Designing an antibody Fv against a DUF6898 protein

An isoleucine in a strand, its backbone open to hydrogen bonding, marks this site on a DUF6898 domain-containing protein from Alphaproteobacteria. Around it lie glutamates and hydrophobic side chains.

The target sequence: MAVGKGEYIIEFVPVGNSMKVSVFDTETLTEVSIVGPVKASRLDLQKTAIQKMHYVLEKNKAEKIRAAQREPNKKRGIIV

The starting antibody Fv: VH: QVQLQESGPGLVKPSETLSLTCTVSGFSVSDFNVHWVRQAPGKGLEWLGVIFKNGNTRYNTPFTSRLTISVDTSKNQFSLKLSSVTAADTAVYYCARAKKLAWDHWGQGTLVTVSS VL: EIVLTQSPDFQSVTPKEKVTITCRASQSVDKSLHWYQQKPDQSPKLLIKHASTLQSGIPSRFSGSGSGTDFTLTINSLEAEDAATYYCQQSSSLPLTFGQGTKLEIK

The two are predicted to dock like this:
């Protein structure tokens, strides 16, 4: 599935024996990160991080749909 | 239409702070990411950093200790400050608007010369 | 850091000829590669985005191709106004980087 074609920026940050890989979706301002072994393939880490981004974006989209379907709380004035 | 325009002093003394503004029109500063790029005379383009539409920033590694990019939404302006400048910071400075990570509008650029 | 290497650095060309400029990335950038044109004393102008998508307002004689590490900008029938320096730029990972530029001149 060709999701996020040219929409993501990736950042690799070594932290000791670990690699923090961050994915930024500049359209939604969503950021996700994973941590993996510093010696692991950067391509594999990137793929994993992008998979997490897709999951988070779909989760957020589903939450917005559910929120839009609920009735708004009715405001009632409280006079003090 | 969409316009970006850099402004600031043309001459800055070594060890001082270079301060530039990028005044924009034709789009909301809260809707687009803006990048800063520079070009030393006769040289290629160098990315300095980005300010995302939520106000977060990321800087190119050599500049992380000296560079600040900010936005003033009330003035439709982005700002760049580069501290402790040397002759190596002499360049034309550009601001550019990003759309899906491609920079579709650029300012005209402003030359900053670092000289005593 | 992803290094972009353009070839050639310089080319003197005759109008109406086909021009090809290459950009090779040190790591895969997938399709996150963009091409800019810069004429003397002007700011860069976006030509091609995401490897192969022509930017609005750019003449159809410009085209881009490639994915991964090898990319090409093609000008199918060079015009005099195309004399400029051309840069590739990747947006796949931080820091964002440019190629060193390819200068085209008219014979």
């Amino acid at each position: 599935m060709a999701v996020g074609k040219g929409e993501y920026i990736i950042e690799f940050v070594p932290v000791g024996n670990s690699m923090k890989v961050s994915v930024f979706d500049t359209e939604t301002l969503t950021e996700v990160s994973i941590v993996g072994p510093v010696k692991a393939s950067r391509l594999d880490l990137q793929k994993t991080a992008i998979q997490k981004m897709h999951y988070v974006l779909e989760k957020n989209k589903a939450e917005k749909i559910r929120a839009a379907q609920r009735e708004p709380n009715k405001k009632r004035g409280i006079i003090v | 239409q969409v316009q970006l325009q850099e402004s600031g002093p043309g001459l800055v003394k070594p060890s001082e702070t270079l301060s530039l503004t990028c005044t924009v029109s034709g789009f909301s500063v809260s809707d687009f990411n803006v990048h800063w790029v520079r070009q030393a005379p006769g040289k290629g383009l160098e990315w300095l950093g980005v300010i995302f539409k939520n106000g977060n920033t990321r800087y190119n590694t050599p500049f992380t200790s000296r560079l600040t990019i900010s936005v003033d939404t009330s003035k439709n302006q982005f700002s760049l400050k580069l501290s402790s400048v040397t002759a190596a910071d002499t360049a034309v400075y550009y601001c550019a608007r990003a759309k899906k990570l491609a920079w579709d509008h650029w300012g005209q650029g402003t030359l900053v010369t670092v000289s005593s | 850091e992803i290094v972009l290497t353009q070839s050639p650095d310089f080319q003197s060309v005759t109008p109406k000829e086909k021009v090809t400029i290459t950009c090779r990335a040190s790591q895969s950038v997938d399709k996150s590669l963009h091409w800019y044109q810069q004429k003397p004393d002007q700011s860069p102008k976006l030509l091609i985005k995401h490897a192969s998508t022509l930017q609005s307002g750019i003449p159809s004689r410009f085209s881009g191709s490639g994915s991964g590490t090898d990319f090409t900008l093609t000008i199918n029938s060079l015009e005099a106004e195309d004399a400029a320096t051309y840069y590739c730029q990747q947006s796949s990972s931080l820091p964002l980087t440019f190629g060193q530029g390819t200068k085209l001149e008219i014979k």

All structures and outcomes here are computed predictions, and none has been measured. Numbering is sequential along each chain; binder residues carry VH or VL, and the rest belong to the target. Each trial is compared with the working design, the best variant so far.

1. What happens when VH Arg58Ser is paired with VL Leu94Met? The variant is predicted to bind more weakly, so the start remains the working design. There, VH Arg58 forms a salt bridge with target Glu11, while VL Leu94 rests against Ile9 and Glu11 and shares a backbone hydrogen bond with Ile10. The variant cannot be placed reliably on the target. Losing the charge pair is a plausible cause, though either change could contribute.

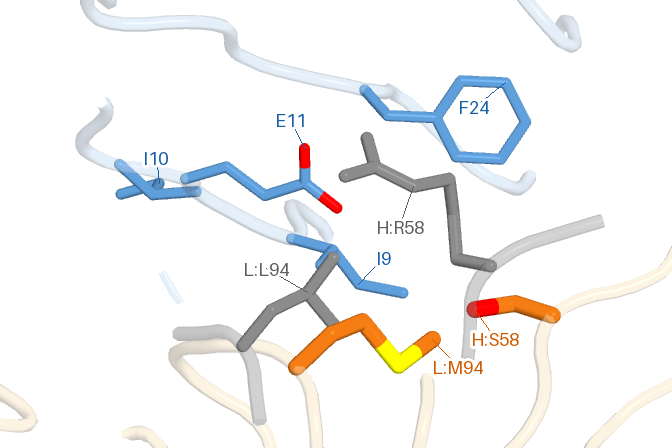
VH Arg58Ser and VL Leu94Met near target Ile9, Ile10, Glu11 and Phe24, with old side chains gray, new ones orange and target residues blue. Only one of the repeated predictions is pictured each time, with dashes for its possible hydrogen bonds; the text goes by what most predictions agree on, which may be fewer bonds.

2. How do two aromatic replacements, VH Asn54Phe and VH Lys100Tyr, fare? They come out behind in the prediction and are dropped. VH Asn54 lies against target Leu29, and VH Lys100 pairs its charge with Glu7. The rings may be hard to accommodate, but the variant has no dependable binding geometry in which to check this.

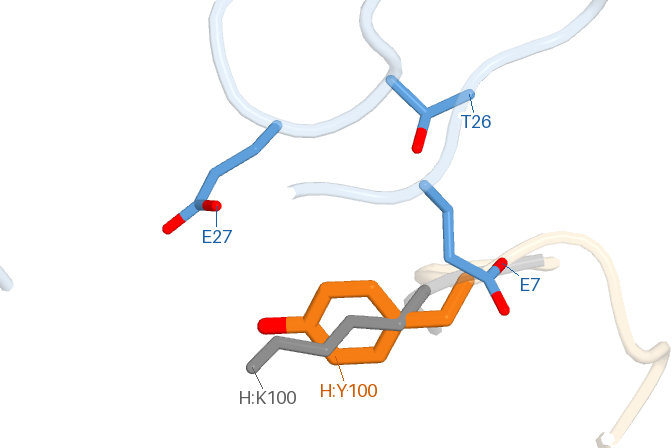
VH Lys100Tyr beside target Glu7, Thr26 and Glu27.

3. Does exchanging lysine for arginine matter, as in VH Lys53Arg with VH Lys100Arg? Predicted binding is about the same, and the working design stands. VH Arg53 keeps the contact with target Leu29 and the hydrogen bond to the Glu27 backbone, adding one to the Thr26 backbone. VH Arg100 preserves the Glu7 salt bridge and also bonds to the Lys5 backbone. Extra hydrogen bonds do not automatically improve a design.

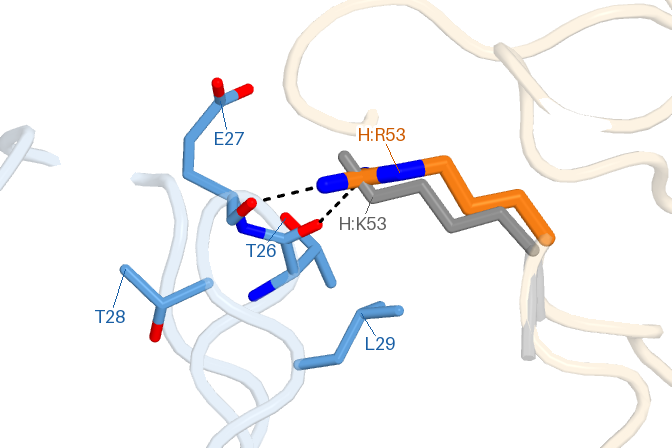
VH Lys53Arg along the target stretch from Thr26 to Leu29.

4. What about VH Asn33Ile together with VH Lys100Tyr? The modelled interaction gets weaker, and neither change is kept. Beforehand, VH Asn33 only grazes target Thr26 and Leu29, and VH Lys100 pairs with Glu7; afterwards, the placement is too uncertain to read. The tyrosine is shared with trial 2, which makes it a suspect, although it is not tested alone.

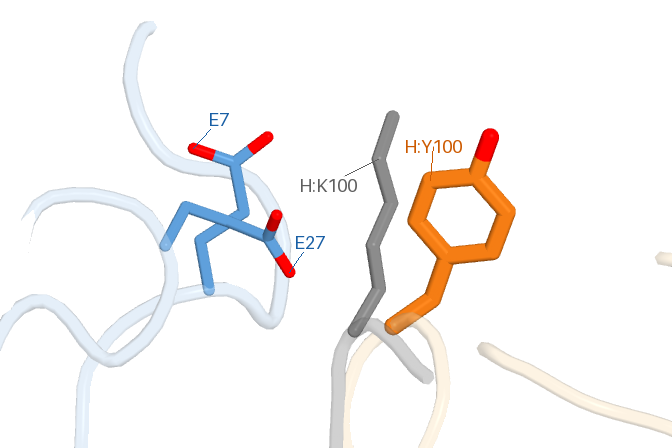
VH Lys100Tyr, overlaid on the working design's pose, near target Glu7 and Glu27.

5. Which way do VH Asn33Ala and VH Leu101Asn move the design? It comes out ahead in the prediction, and both changes enter the working design. VH Leu101 lies against target Glu7, Tyr8, Ile9 and Thr26. The asparagine still touches Ile9 but also hydrogen-bonds to Thr26 and the Glu7 backbone, while VH Ala33 makes no lasting contact. An amide seems to suit this partly polar spot, though the two changes must share the credit.

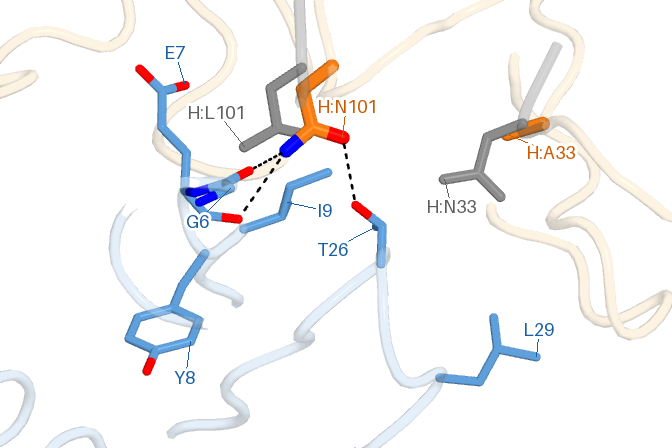
VH Leu101Asn and VH Asn33Ala with target Gly6 to Ile9, Thr26 and Leu29.

6. What if a ring and an amide trade places, through VH Phe52Asn and VH Asn101Phe? The modelled interaction gets much weaker, and the swap is rejected. It removes both the VH Phe52 ring that covers target Ile9 and Thr26 and the hydrogen-bonding amide of VH Asn101. No trustworthy arrangement emerges, so it is only an inference that each chemistry belongs where it was.

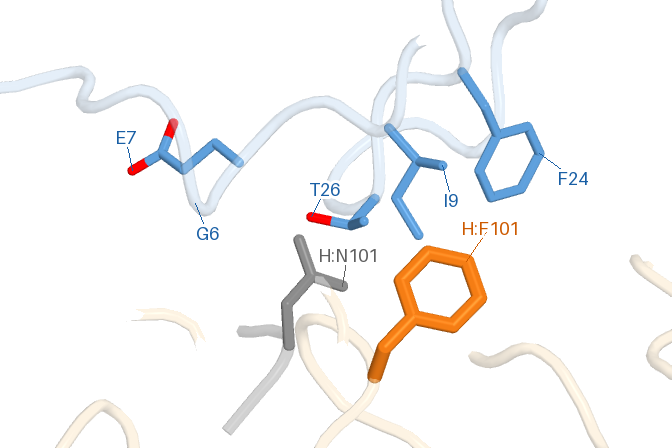
VH Asn101Phe among target Gly6, Glu7, Ile9, Phe24 and Thr26.

7. How does VH Lys53Arg do alongside VL Ser92Leu? This pair is predicted to strengthen binding and is carried forward. VH Arg53 again adds a hydrogen bond to the target Thr26 backbone. VL Leu92 retains the serine's backbone bond with Ile10 and lays its side chain against that residue, as VL Ser93 loses its own packing there. Since the arginine appears in the neutral trial 3, the leucine's hydrophobic contact is the likelier cause, but that is unproven.

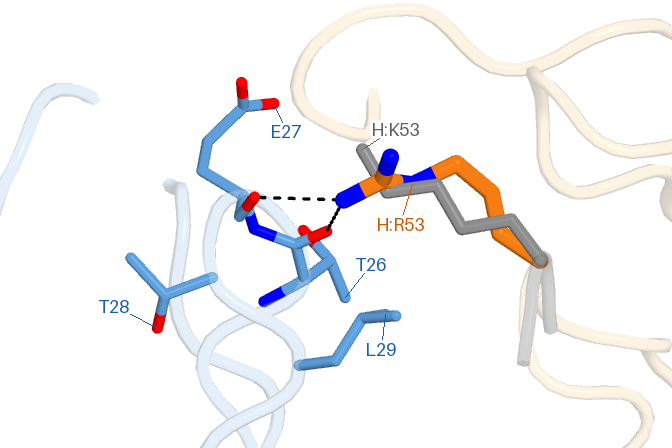
VH Lys53Arg next to target Thr26, Glu27, Thr28 and Leu29.

8. What follows from VH Asn54Thr and VL His50Asp? The variant falls far behind in the prediction and is set aside. In the working design, VH Asn54 touches target Leu29, and VL His50 just brushes Lys5 and Gly6. These modest contacts do not explain so large a loss, and the variant's own position is unresolved. An aspartate might be repelled by nearby Glu7.

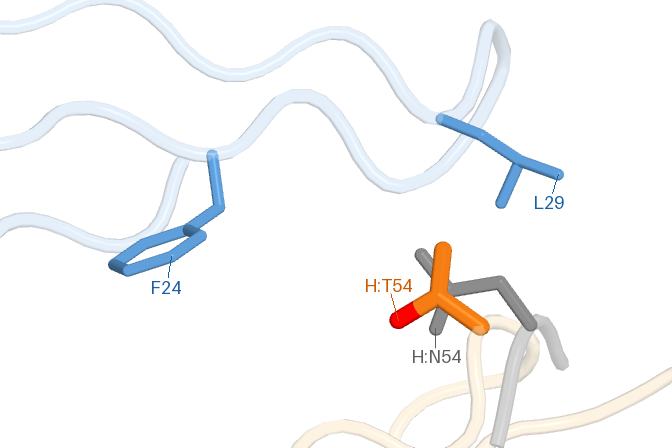
VH Asn54Thr near target Phe24 and Leu29.

9. What does VH Arg58Phe do by itself? It is predicted to weaken binding, so the arginine stays. VH Arg58 now forms salt bridges with both target Glu11 and Glu31, whereas phenylalanine merely leans on Glu11. VL His50 gains a hydrogen bond to Glu7, evidently without making up the difference. This single change suggests that the acidic pair needs a positive partner more than a bulky one.

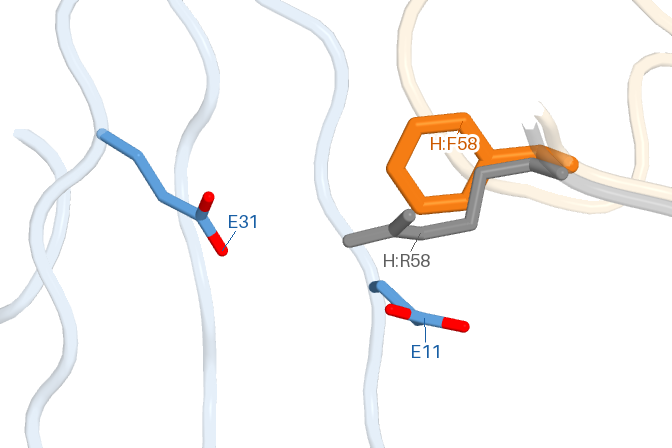
VH Arg58Phe facing target Glu11 and Glu31.

10. And VL Ser93Ile alone? The variant is predicted to bind more tightly and becomes the working design. The serine scarcely reaches target Ile10 and Phe12, while isoleucine settles against the Phe12 ring. Covering that hydrophobic surface probably accounts for the gain, which comes despite a lost contact between VL Asp30 and target Val3.

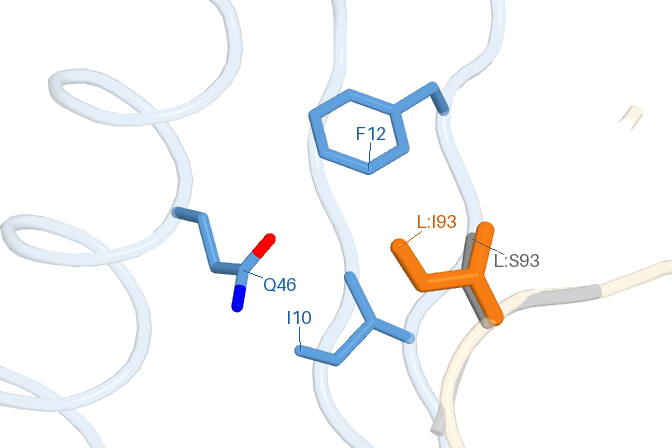
VL Ser93Ile with target Ile10, Phe12 and Gln46.

11. Where do two neutral polar replacements, VH Arg58Gln and VL His50Ser, lead? The modelled interaction gets weaker, and both are discarded. The arginine bridges target Glu11 and Glu31 and touches Phe24, but glutamine only skims Glu11. The serine gives up the histidine's contact with Gly6. The lost salt bridges echo trial 9, though the VL change may add to the cost.

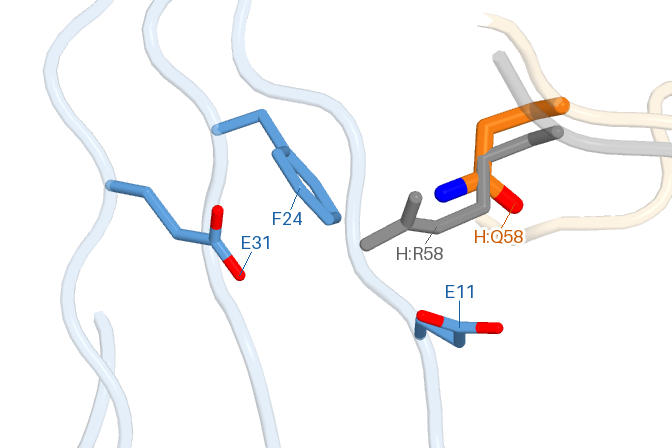
VH Arg58Gln near target Glu11, Phe24 and Glu31.

12. How does the design respond to VH Arg53Tyr with VL Leu92Val? It comes out behind in the prediction, so nothing is carried forward. Tyrosine keeps the contact with target Leu29 and the bond to the Glu27 backbone, and also bonds to the Thr26 backbone. Valine, like leucine, touches Ile10 and pairs with its backbone. Such similar contacts leave the loss unexplained.

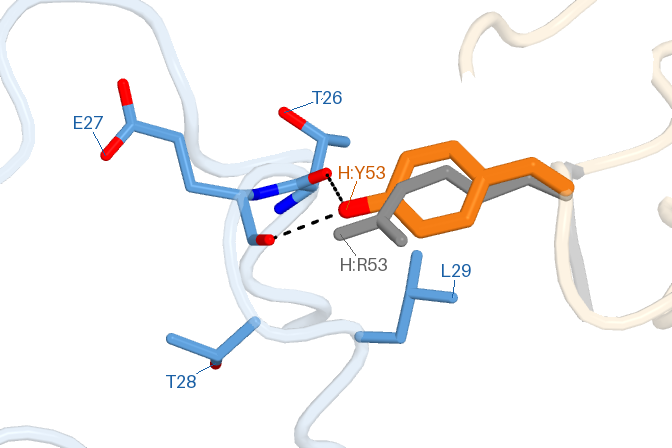
VH Arg53Tyr beside the target stretch from Thr26 to Leu29.

13. Do VL His50Thr and VL Leu94Ile make a difference? Together they are predicted to weaken binding, and the working design holds. Threonine loses the contact with target Gly6 and hardly reaches Lys5. Isoleucine reproduces the leucine's contacts with Ile9, Ile10 and Glu11. The missing Gly6 contact or the altered branching could be responsible.

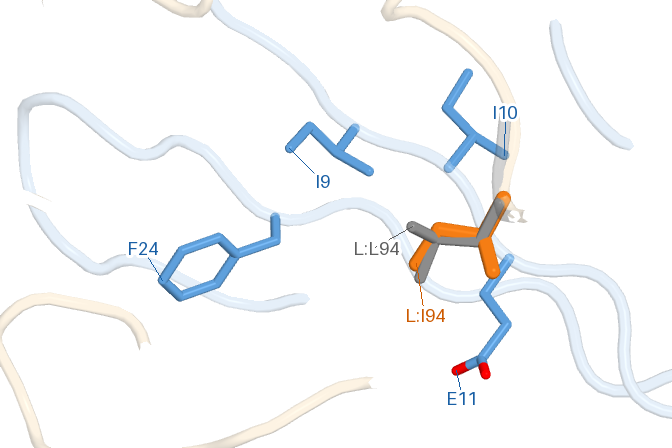
VL Leu94Ile with target Ile9, Ile10, Glu11 and Phe24.

14. What is the effect of VH Arg58Asp plus VL Leu94Val? The variant is predicted to bind far more weakly and is not kept. The salt bridges to target Glu11 and Glu31 give way to a negative charge close to Glu11. The shorter valine holds the backbone bond with Ile10 but no longer fits against Ile9 and Glu11. Repulsion and lost packing probably compound each other.

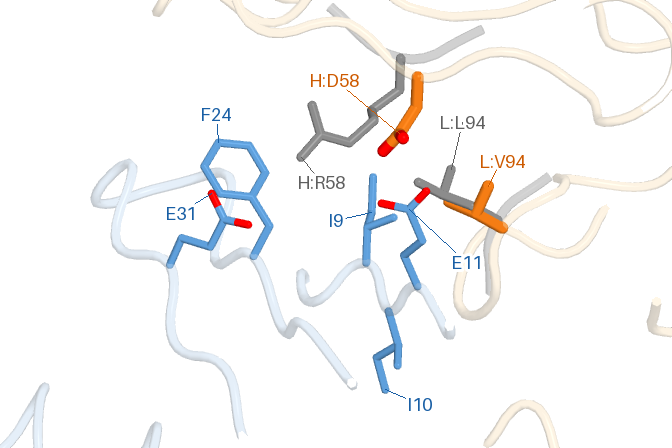
VH Arg58Asp and VL Leu94Val near target Ile9 to Glu11, Phe24 and Glu31.

15. What comes of VH Asn56Val and VH Lys100Gly? The prediction is roughly level, and the working design is unchanged. Neither residue at VH position 56 makes steady contact. Glycine gives up the salt bridge with target Glu7, while VL His50 gains a hydrogen bond to Glu7 and VH Asn101 shifts its bond from the Glu7 backbone to that of Tyr8. The salt bridge thus looks replaceable, and its loss alone may not explain trials 2 and 4.

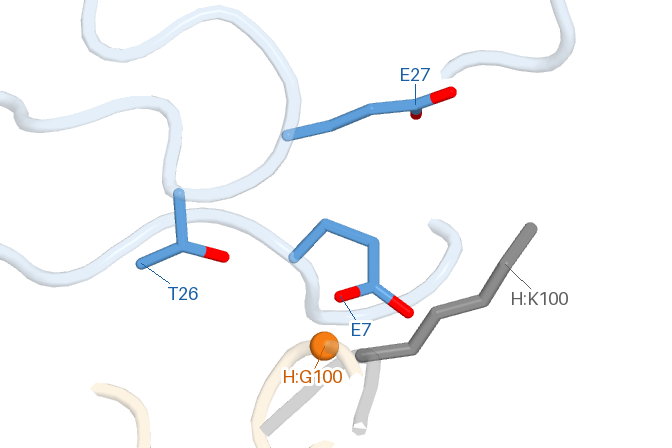
VH Lys100Gly near target Glu7, Thr26 and Glu27.

The best design overall is the one from trial 10, which comes out far ahead of the start in the prediction and has a confidently modelled interface. It carries VH Asn33Ala, VH Lys53Arg, VH Leu101Asn, VL Ser92Leu and VL Ser93Ile.

Its sequence: VH: QVQLQESGPGLVKPSETLSLTCTVSGFSVSDFAVHWVRQAPGKGLEWLGVIFRNGNTRYNTPFTSRLTISVDTSKNQFSLKLSSVTAADTAVYYCARAKKNAWDHWGQGTLVTVSS VL: EIVLTQSPDFQSVTPKEKVTITCRASQSVDKSLHWYQQKPDQSPKLLIKHASTLQSGIPSRFSGSGSGTDFTLTINSLEAEDAATYYCQQSLILPLTFGQGTKLEIK

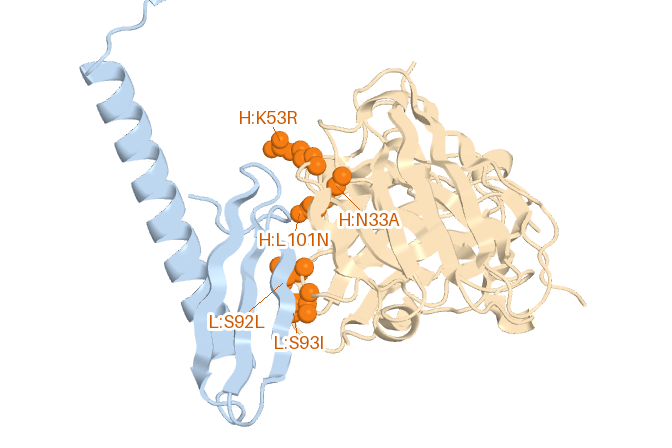
The whole final complex, with the target pale blue, the binder pale orange and side chains that differ from the start as orange spheres.

Against this target, the predictions favor arginine at VH 58, facing Glu11 and Glu31, and a hydrophobic side chain such as isoleucine at VL 93, against Phe12. Single changes support both. Paired changes suggest leucines at VL 92 and VL 94, which bond to the Ile10 backbone while covering the strand, and asparagine at VH 101, which bonds to Thr26 and the Gly6 and Glu7 backbone. Completing the interface are the VH Phe52 ring over Ile9 and Thr26, VH Arg53 at the Glu27 backbone and Leu29, VH Asn54 at Leu29, and VL His50 at Gly6. The charge at VH 100 appears less essential.

The predictions disfavor removing the positive charge at VH 58. With less certainty, because the changes come in pairs, they also argue against aspartate at VH 58 or VL 50, aromatic rings at VH 100 or VH 101, and shortening either VL leucine to valine.